Designing a nanobody against a Stenotrophomonas maltophilia cytosolic protein

The target is a cytosolic protein from Stenotrophomonas maltophilia, with this sequence: MYPPGENGIDGVYSHPDPPPDYVITEAKYNTGRLGGPYRDGTRQMDSEWINERLDSKVGVVEARRMRDAMNQGRVESILIRVAEDGTTQSYKLGMDGRVIGPSSF

The starting nanobody, numbered sequentially along its chain, is: QVQLQESGGGLVQAGGSLRLSCAASGSTSNVFQYGWYRQAPGKLRELVAAIADDGSTHYADSVKGRFTISRDNAKNTVYLQMNSLKAEDTAVYYCNALSLAGRRLTQYWGQGTQVTVSS

Predicted complex (target, then binder):
Amino acid sequence: MYPPGENGIDGVYSHPDPPPDYVITEAKYNTGRLGGPYRDGTRQMDSEWINERLDSKVGVVEARRMRDAMNQGRVESILIRVAEDGTTQSYKLGMDGRVIGPSSF
Amino acid sequence: QVQLQESGGGLVQAGGSLRLSCAASGSTSNVFQYGWYRQAPGKLRELVAAIADDGSTHYADSVKGRFTISRDNAKNTVYLQMNSLKAEDTAVYYCNALSLAGRRLTQYWGQGTQVTVSS
């Protein structure tokens, strides 16, 4: 169970043509913001926040594979903004959970 | 690679209820969000509700408390329960899916189902 006021990982996908090996996603509508900083110092979608939630999201075996991929820089985290009309814009997130540029997606 | 088929639309009196279904097929394992949009004649398409893979939901202000989005993963089906319907809810309702298939973010749309609310 996640702490109050926090969500779990929104989406985790094995990439069909690596690299990256995995893509982690979060969708926000209009002006919605990524959460944090939380009491443990993490922010939503930062590497530590993700790491804490991997076992519960994908199970222990897949979580180990994902952690290995994260250590090799082979996981992409993206924020997807969804407008009222359904159009999307996606952004690449850094290890600290902040937007670092447009995503290739 | 994702096909969406809406059903459950029809004519209903104001104050009534209707449940829309969206059956998803094809490469659905890469879909991370489903949504319902609607478009009335002469108006822009607007988001009604969305549900993410983790079960979190979002609703347009105009439908909060009256509409509920839900998902049955075993059936690959997304539902929109619409209660306390009003004339302004009259529209074609579209199912939408966001997917990461094919190395990019892709949206899929259904053909739409008409909802008509009579006074």
């Amino acid at each position: 169970m996640y702490p109050p006021g926090e969500n779990g990982i929104d989406g985790v996908y094995s990439h069909p043509d690596p690299p990256p090996d995995y893509v982690i996603t979060e969708a926000k509508y209009n002006t919605g913001r990524l959460g944090g900083p939380y009491r443990d110092g993490t922010r939503q979608m930062d590497s530590e926040w993700i790491n804490e939630r991997l076992d519960s999201k994908v199970g222990v075996v897949e979580a180990r594979r994902m952690r290995d991929a994260m250590n090799q820089g082979r996981v992409e985290s993206i924020l997807i903004r969804v407008a009222e009309d359904g159009t999307t814009q996606s952004y690449k997130l850094g290890m600290d959970g902040r937007v670092i540029g447009p995503s290739s997606f | 690679q994702v096909q969406l088929q809406e059903s459950g639309g029809g004519l209903v009196q104001a104050g009534g209820s209707l449940r829309l279904s969206c059956a998803a097929s094809g490469s659905t394992s890469n879909v991370f969000q489903y949504g319902w949009y609607r478009q009335a004649p002469g108006k822009l398409r607007e988001l009604v509700a969305a549900i993410a893979d983790d079960g979190s939901t979002h609703y347009a202000d105009s439908v909060k408390g009256r509409f509920t989005i839900s998902r049955d993963n075993a059936k690959n089906t997304v539902y929109l329960q619409m209660n306390s319907l009003k004339a302004e809810d009259t529209a074609v309702y579209y199912c939408n899916a966001l997917s990461l298939a094919g190395r990019r973010l892709t949206q899929y749309w259904g053909q739409g189902t008409q909802v008509t609310v009579s006074s």

All structures and effects on binding here come from computation, so they are plausible guesses and not measurements.

Is predicted binding enhanced by H58K? No, it is diminished. The binder's H58, in CDR2, rests against the target's Y29, and with lysine there the model finds no convincing placement for the nanobody. A flexible, charged chain is probably a poor partner for that aromatic ring. The starting design remains the incumbent, the best so far.

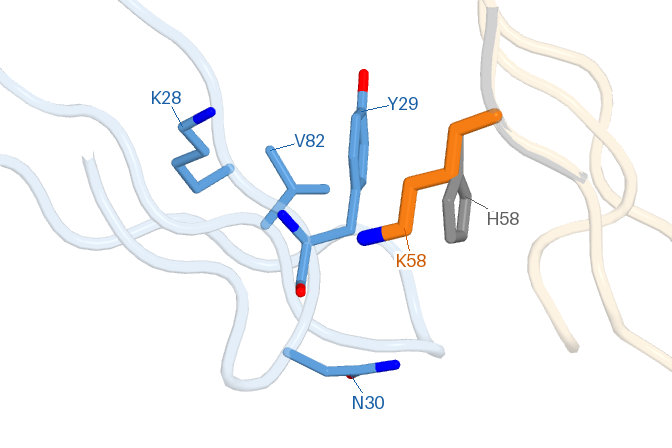
H58K laid onto the earlier pose near target Y29, with the old side chain gray, the new one orange and target residues blue. These views use one predicted model apiece and draw its polar contacts as dashes; the text counts only contacts that most of the models share.

Do D53N, D54E and L100D together leave predicted affinity intact? No, it drops. In the binder's CDR2, D53 grazes target D10 and K57, and D54 sits near the like charge of target D10, while L100 in CDR3 packs against target Y13, V23 and F105. The variant has no reliable pose. Putting a carboxylate on that hydrophobic patch is a plausible cause, though the mutations are not separated.

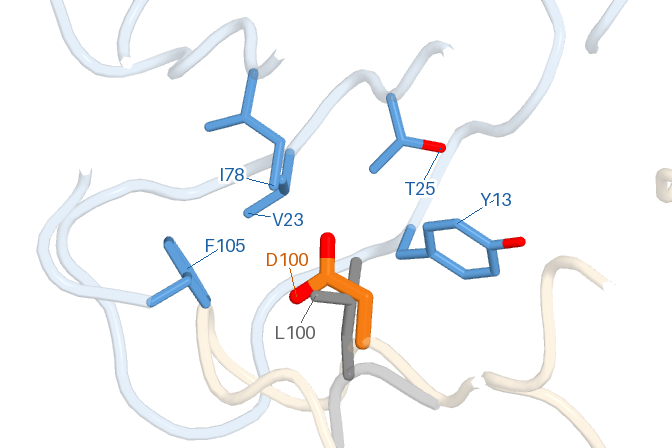
L100D laid onto the earlier pose, near target Y13, V23 and F105.

Is H58V predicted to be affinity-enhancing, affinity-reducing or neutral? Affinity-enhancing. Valine keeps the contact with target Y29, which a compact nonpolar side chain seems to suit. Elsewhere, binder Q33 gains a hydrogen bond to target D10, binder D54 gains one to the backbone of target G8, and binder E46 settles against target E84. This variant becomes the incumbent.

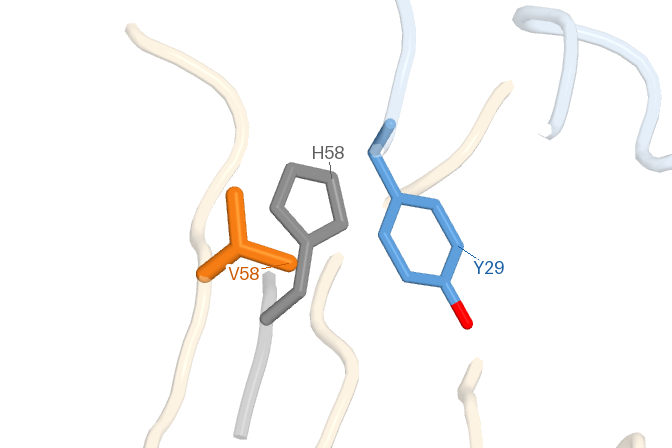
H58V beside target Y29.

Does the variant with Q33I, V58H and R104I outperform the incumbent in the prediction? No, it is on par. The binder's Q33, in CDR1, hydrogen-bonds to target D10 and Y29 and lies against target A27 and Y29. Isoleucine gives up the bonds but keeps the packing, which hints that the bonds are dispensable. Binder H58 meets target Y29 as valine does, and position 104 in CDR3 only skims target F105 either way. The mutations are set aside.

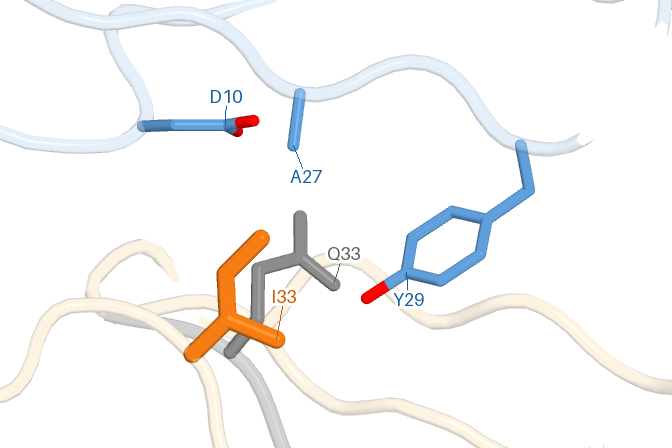
Q33I near target D10, A27 and Y29.

Would swapping the incumbent for the variant with V58K and G102V improve predicted binding? No, it would be a large setback. Binder V58 lies against target Y29, and G102 in CDR3 brushes target H15, P16 and F105, but the variant cannot be placed with confidence. Lysine at 58 is the likelier culprit, since it was unfavorable alone in the first trial.

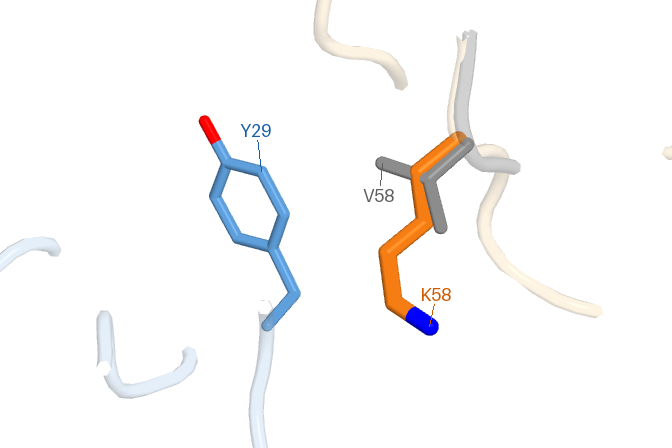
V58K beside target Y29.

Is predicted binding enhanced by V31I, V58H and G102V together? Yes, it is enhanced. The binder's V31 in CDR1 grazes target Y13, whereas I31 has no consistent contact. Binder H58 again rests on target Y29, and V102 lightly touches target Y13, H15 and P16. These contacts do little to explain the gain, although replacing glycine could stiffen CDR3. All three mutations pass into the new incumbent.

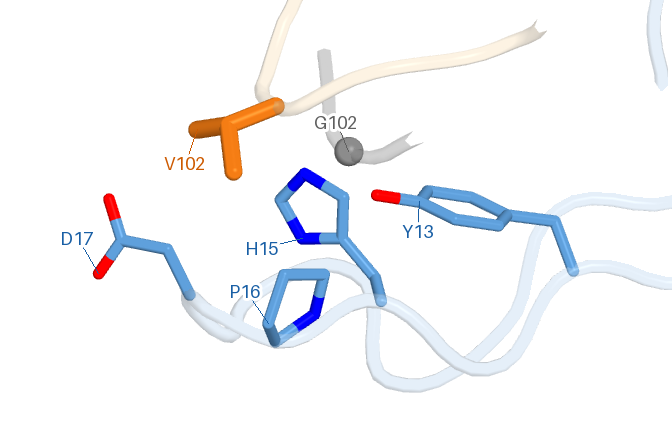
G102V near target Y13, H15, P16 and D17.

Do Q33W, D54F and Q107T leave predicted affinity intact? No, it drops sharply. Each original binder residue makes hydrogen bonds: Q33 to target D10 and Y29, D54 to the backbone of target G8, and Q107 in CDR3 to the backbone of target G86. No credible pose emerges for the variant. Tryptophan may be too bulky beside target A27 and Y29, and threonine too short to reach target G86, but no single cause is isolated.

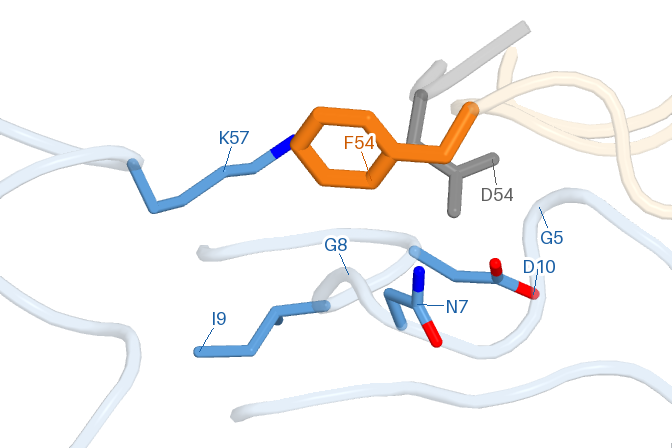
D54F near target G8, D10 and K57.

How should S99R with L100V be classed for predicted affinity: enhancing, reducing or neutral? Reducing. Neither serine nor arginine at binder position 99, in CDR3, holds a steady contact with the target. The shorter V100 keeps target Y13 and F105 but loses V23, while binder L98 gains target T88. Thinner coverage of the hydrophobic patch might contribute, but the arginine could matter too. The incumbent stays.

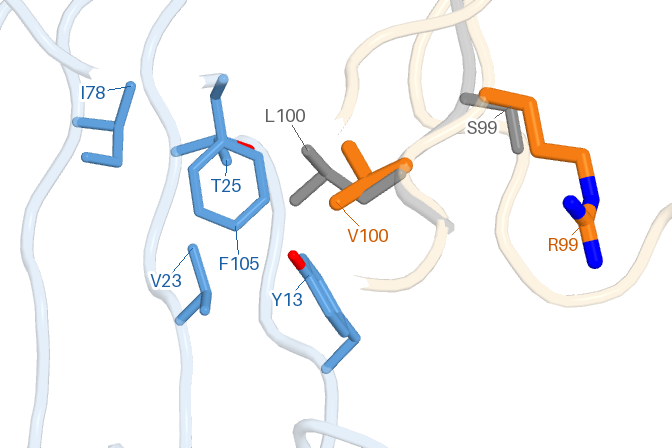
L100V and S99R, with target Y13, V23 and F105.

Is Q33L predicted to outperform the incumbent? No, performance is on par. Leucine keeps the packing on target Y29 but gives up glutamine's contact with target A27 and its hydrogen bonds to target D10 and Y29. Binder L98 again picks up target T88. Position 33 apparently does not need a polar side chain, but the mutation is not adopted in this trial.

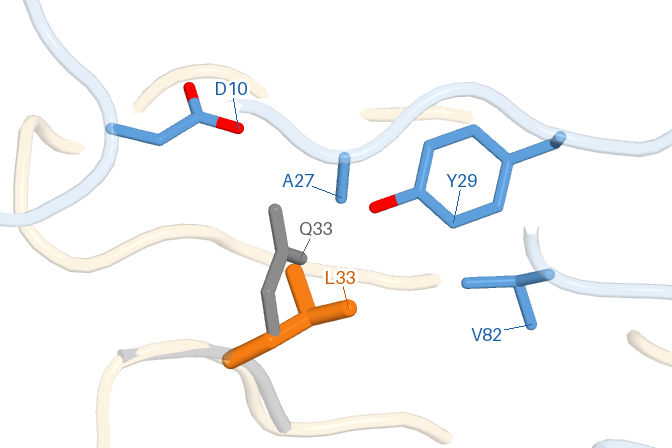
Q33L near target D10, A27, Y29 and V82.

Would a variant with Q33L, D54Y and S99R be a predicted improvement on the incumbent? Yes, an improvement. Binder D54 bonds to the backbone of target G8 but sits near the negative charge of target D10. Tyrosine removes that repulsion and lays its ring against target D10, G11 and K57. Binder L33 only brushes target A27, Y29 and V82, and R99 still has no stable partner. Binder F32 gains packing on target Y13, though binder D53 loses a salt bridge to target K57.

The tyrosine is a tempting explanation, since Q33L alone was neutral, but it is not tested by itself, and phenylalanine at 54 belonged to a much poorer variant. All three mutations are carried forward.

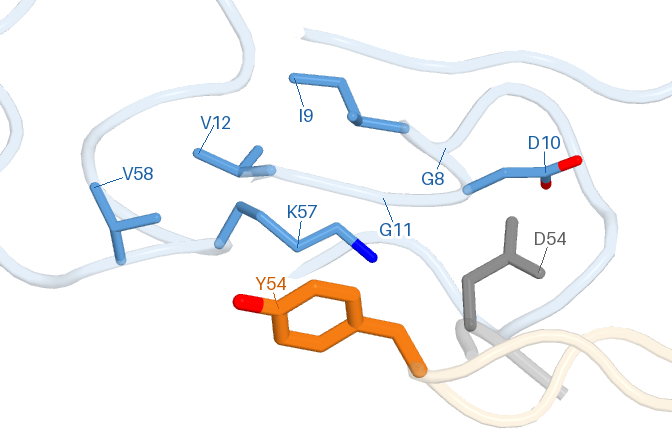
D54Y among target D10, G11, V12 and K57.

Is predicted binding enhanced by L33F with L100F? No, it is greatly diminished. The binder's F33 presses on target A27 and V82, where leucine made only light contact, and F100 adds target T25 to the Y13, V23 and F105 that leucine covers. Meanwhile, binder F32 shifts from target Y13 to A27, and binder E46 leaves target E84. The larger rings may push their neighbors out of place, so added contact need not mean a better fit.

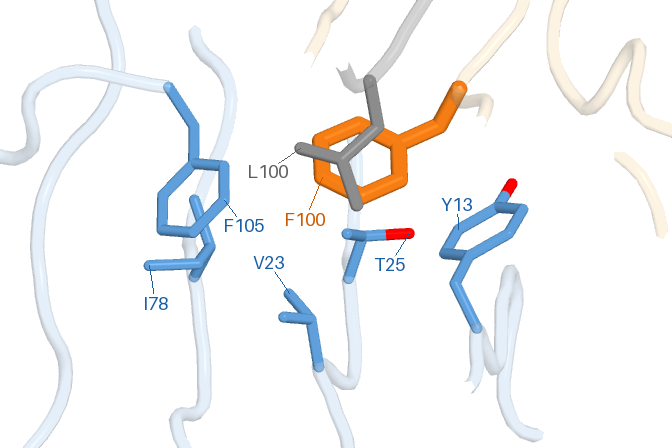
L100F near target Y13, V23, T25 and F105.

Does L100V leave predicted affinity intact? Yes, it is intact. In this background, valine reaches the same target residues as leucine: Y13, V23 and F105. A backbone hydrogen bond to target H15 passes from binder V102 to R103, and binder A52 loses touch with target D10. The patch seems to accept either aliphatic side chain, and the incumbent keeps its leucine.

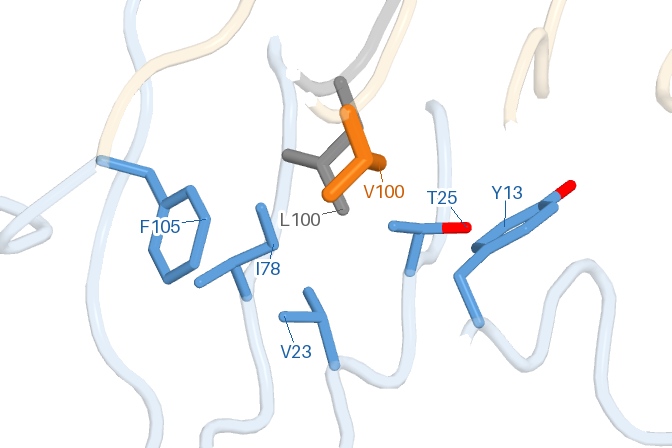
L100V near target Y13, V23 and F105.

Are L33M and L105I together predicted to enhance affinity, reduce it or leave it alone? They reduce it. Binder M33 lies against target A27 in place of leucine's light contacts, and I105 in CDR3 meets target I80 just as leucine does. The direct contacts offer little explanation, but the binder's framework residues E46 and L47 both lose their packing on target E84, which may reflect a less favorable seating.

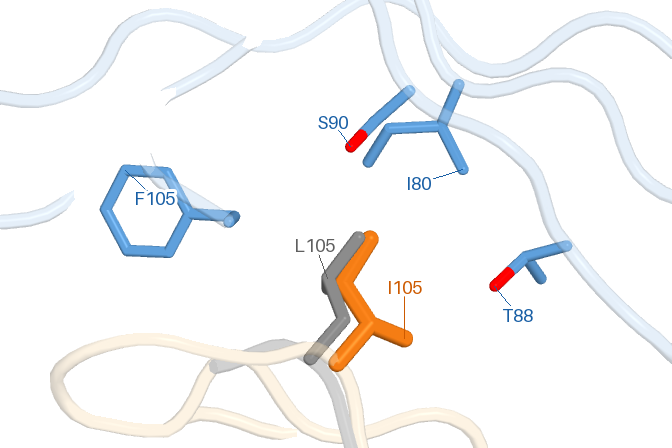
L105I near target I80, T88, S90 and F105.

Does the variant with I31R, L100R and R104G outperform the incumbent in the prediction? No, it falls far short. Binder I31 and R104 only skim target Y13 and F105 respectively, whereas L100 sits firmly on target Y13, V23 and F105. The model cannot settle on a pose for the variant. As with aspartate earlier, a charge at position 100 is the natural suspect, though it again arrives with other mutations.

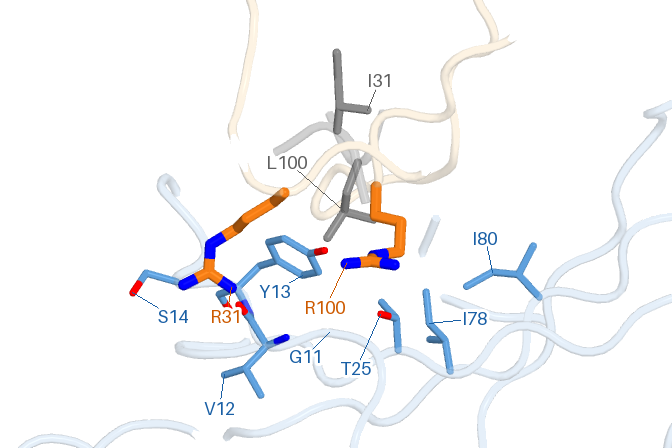
L100R and I31R laid onto the earlier pose, near target Y13, T25, I78 and I80.

Would swapping in L33I, D53E and L105V improve predicted binding? No, it is a lateral change. Binder I33 rests on target A27. The longer E53 keeps aspartate's hydrogen bond and packing with target Y13, and adds contact with target G11 and bonds to the backbone of target D10 and V12. The smaller V105, however, loosens the contact with target I80. Gains and losses may cancel, and the incumbent is retained.

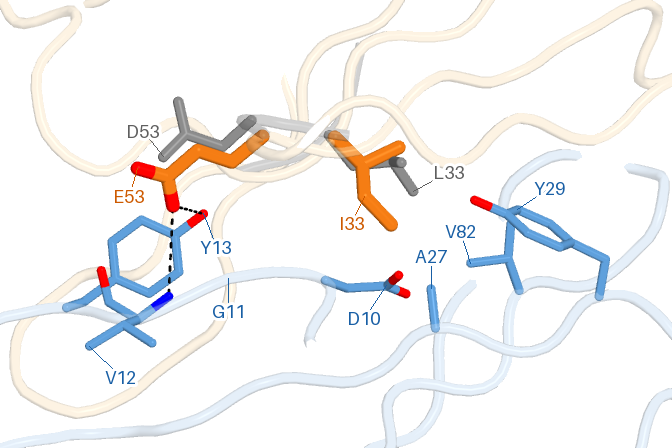
D53E and L33I near target D10, G11, V12, Y13 and A27.

Is predicted binding enhanced by L98I with L100V? Yes, it is enhanced. In CDR3, binder L98 packs on target T88, while I98 only grazes target I80 and T88. Binder V100 holds target Y13 and V23 but lets go of F105. The gains appear at binder F32, which spreads onto target D10, G11 and E26. Since L100V alone was neutral on this incumbent, L98I makes the difference, at least alongside V100, perhaps by letting F32 seat more fully. Both mutations enter the new incumbent.

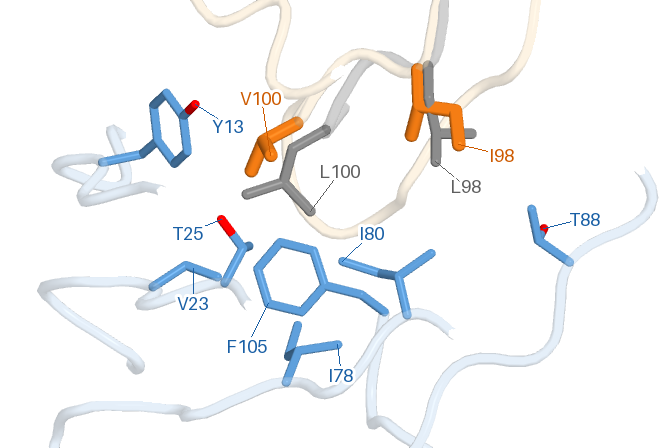
L100V and L98I near target Y13, V23, I80 and T88.

Do Y54D, A101Y and L105R leave predicted affinity intact? No, it drops steeply. Binder D54 keeps the backbone hydrogen bond with target D10, but it loses tyrosine's packing on target G11, V12 and K57 and brings back the repulsion with target D10. In CDR3, Y101 packs on target P16, where alanine only brushed target H15 and F105. Binder R105 keeps target I80 and adds hydrogen bonds to target T88, S90 and the backbone of F105. Those bonds apparently cannot offset the changes at 54, or the cost of placing a charge against an isoleucine.

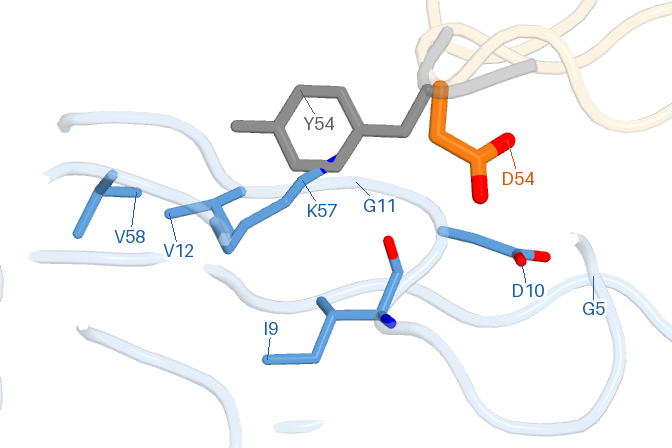
Y54D near target D10, G11, V12 and K57.

The best design overall is the incumbent formed by L98I with L100V. It carries V31I, Q33L, D54Y, L98I, S99R, L100V and G102V, has a confidently modelled interface, and is predicted to bind far better than the start.

Its sequence is: QVQLQESGGGLVQAGGSLRLSCAASGSTSNIFLYGWYRQAPGKLRELVAAIADYGSTHYADSVKGRFTISRDNAKNTVYLQMNSLKAEDTAVYYCNAIRVAVRRLTQYWGQGTQVTVSS

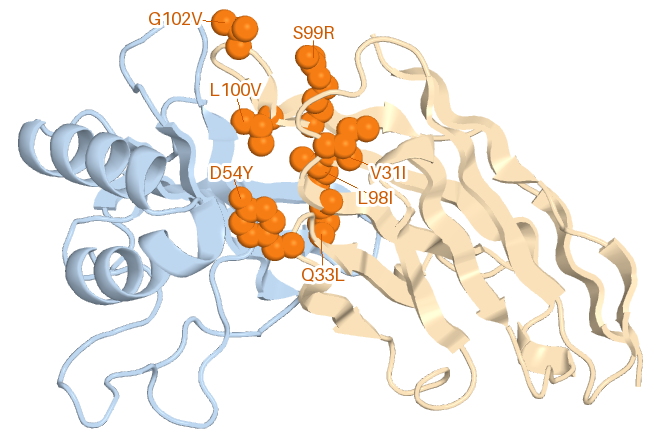
The final complex, with the target pale blue, the binder pale orange and the side chains that differ from the start as orange spheres.

For this target, the predictions favor well-fitted hydrophobic contacts. Binder F32 lies across target D10, G11, Y13, T25 to A27 and I80, although it is never mutated. Position 100 suits leucine or valine against target Y13 and V23, and the best design pairs that valine with isoleucine at 98 and keeps leucine at 105 against target I80. Position 58 accepts histidine or valine on target Y29, position 33 accepts leucine, isoleucine or glutamine, and tyrosine at 54 covers target D10 to V12 and K57.

Polar contacts complete the modelled interface. Binder D53 bonds to target Y13 and R103 pairs with target D17, while framework residues Y37, R45, L47 and W109, together with Q107, hold the target's E84 to G86 stretch.

The predictions disfavor lysine at binder position 58. Less certainly, because those mutations come in combinations, they argue against a charge or phenylalanine at 100, a large aromatic at 33, arginine at 105 and a return to aspartate at 54. Extra contacts alone do not ensure better predicted binding.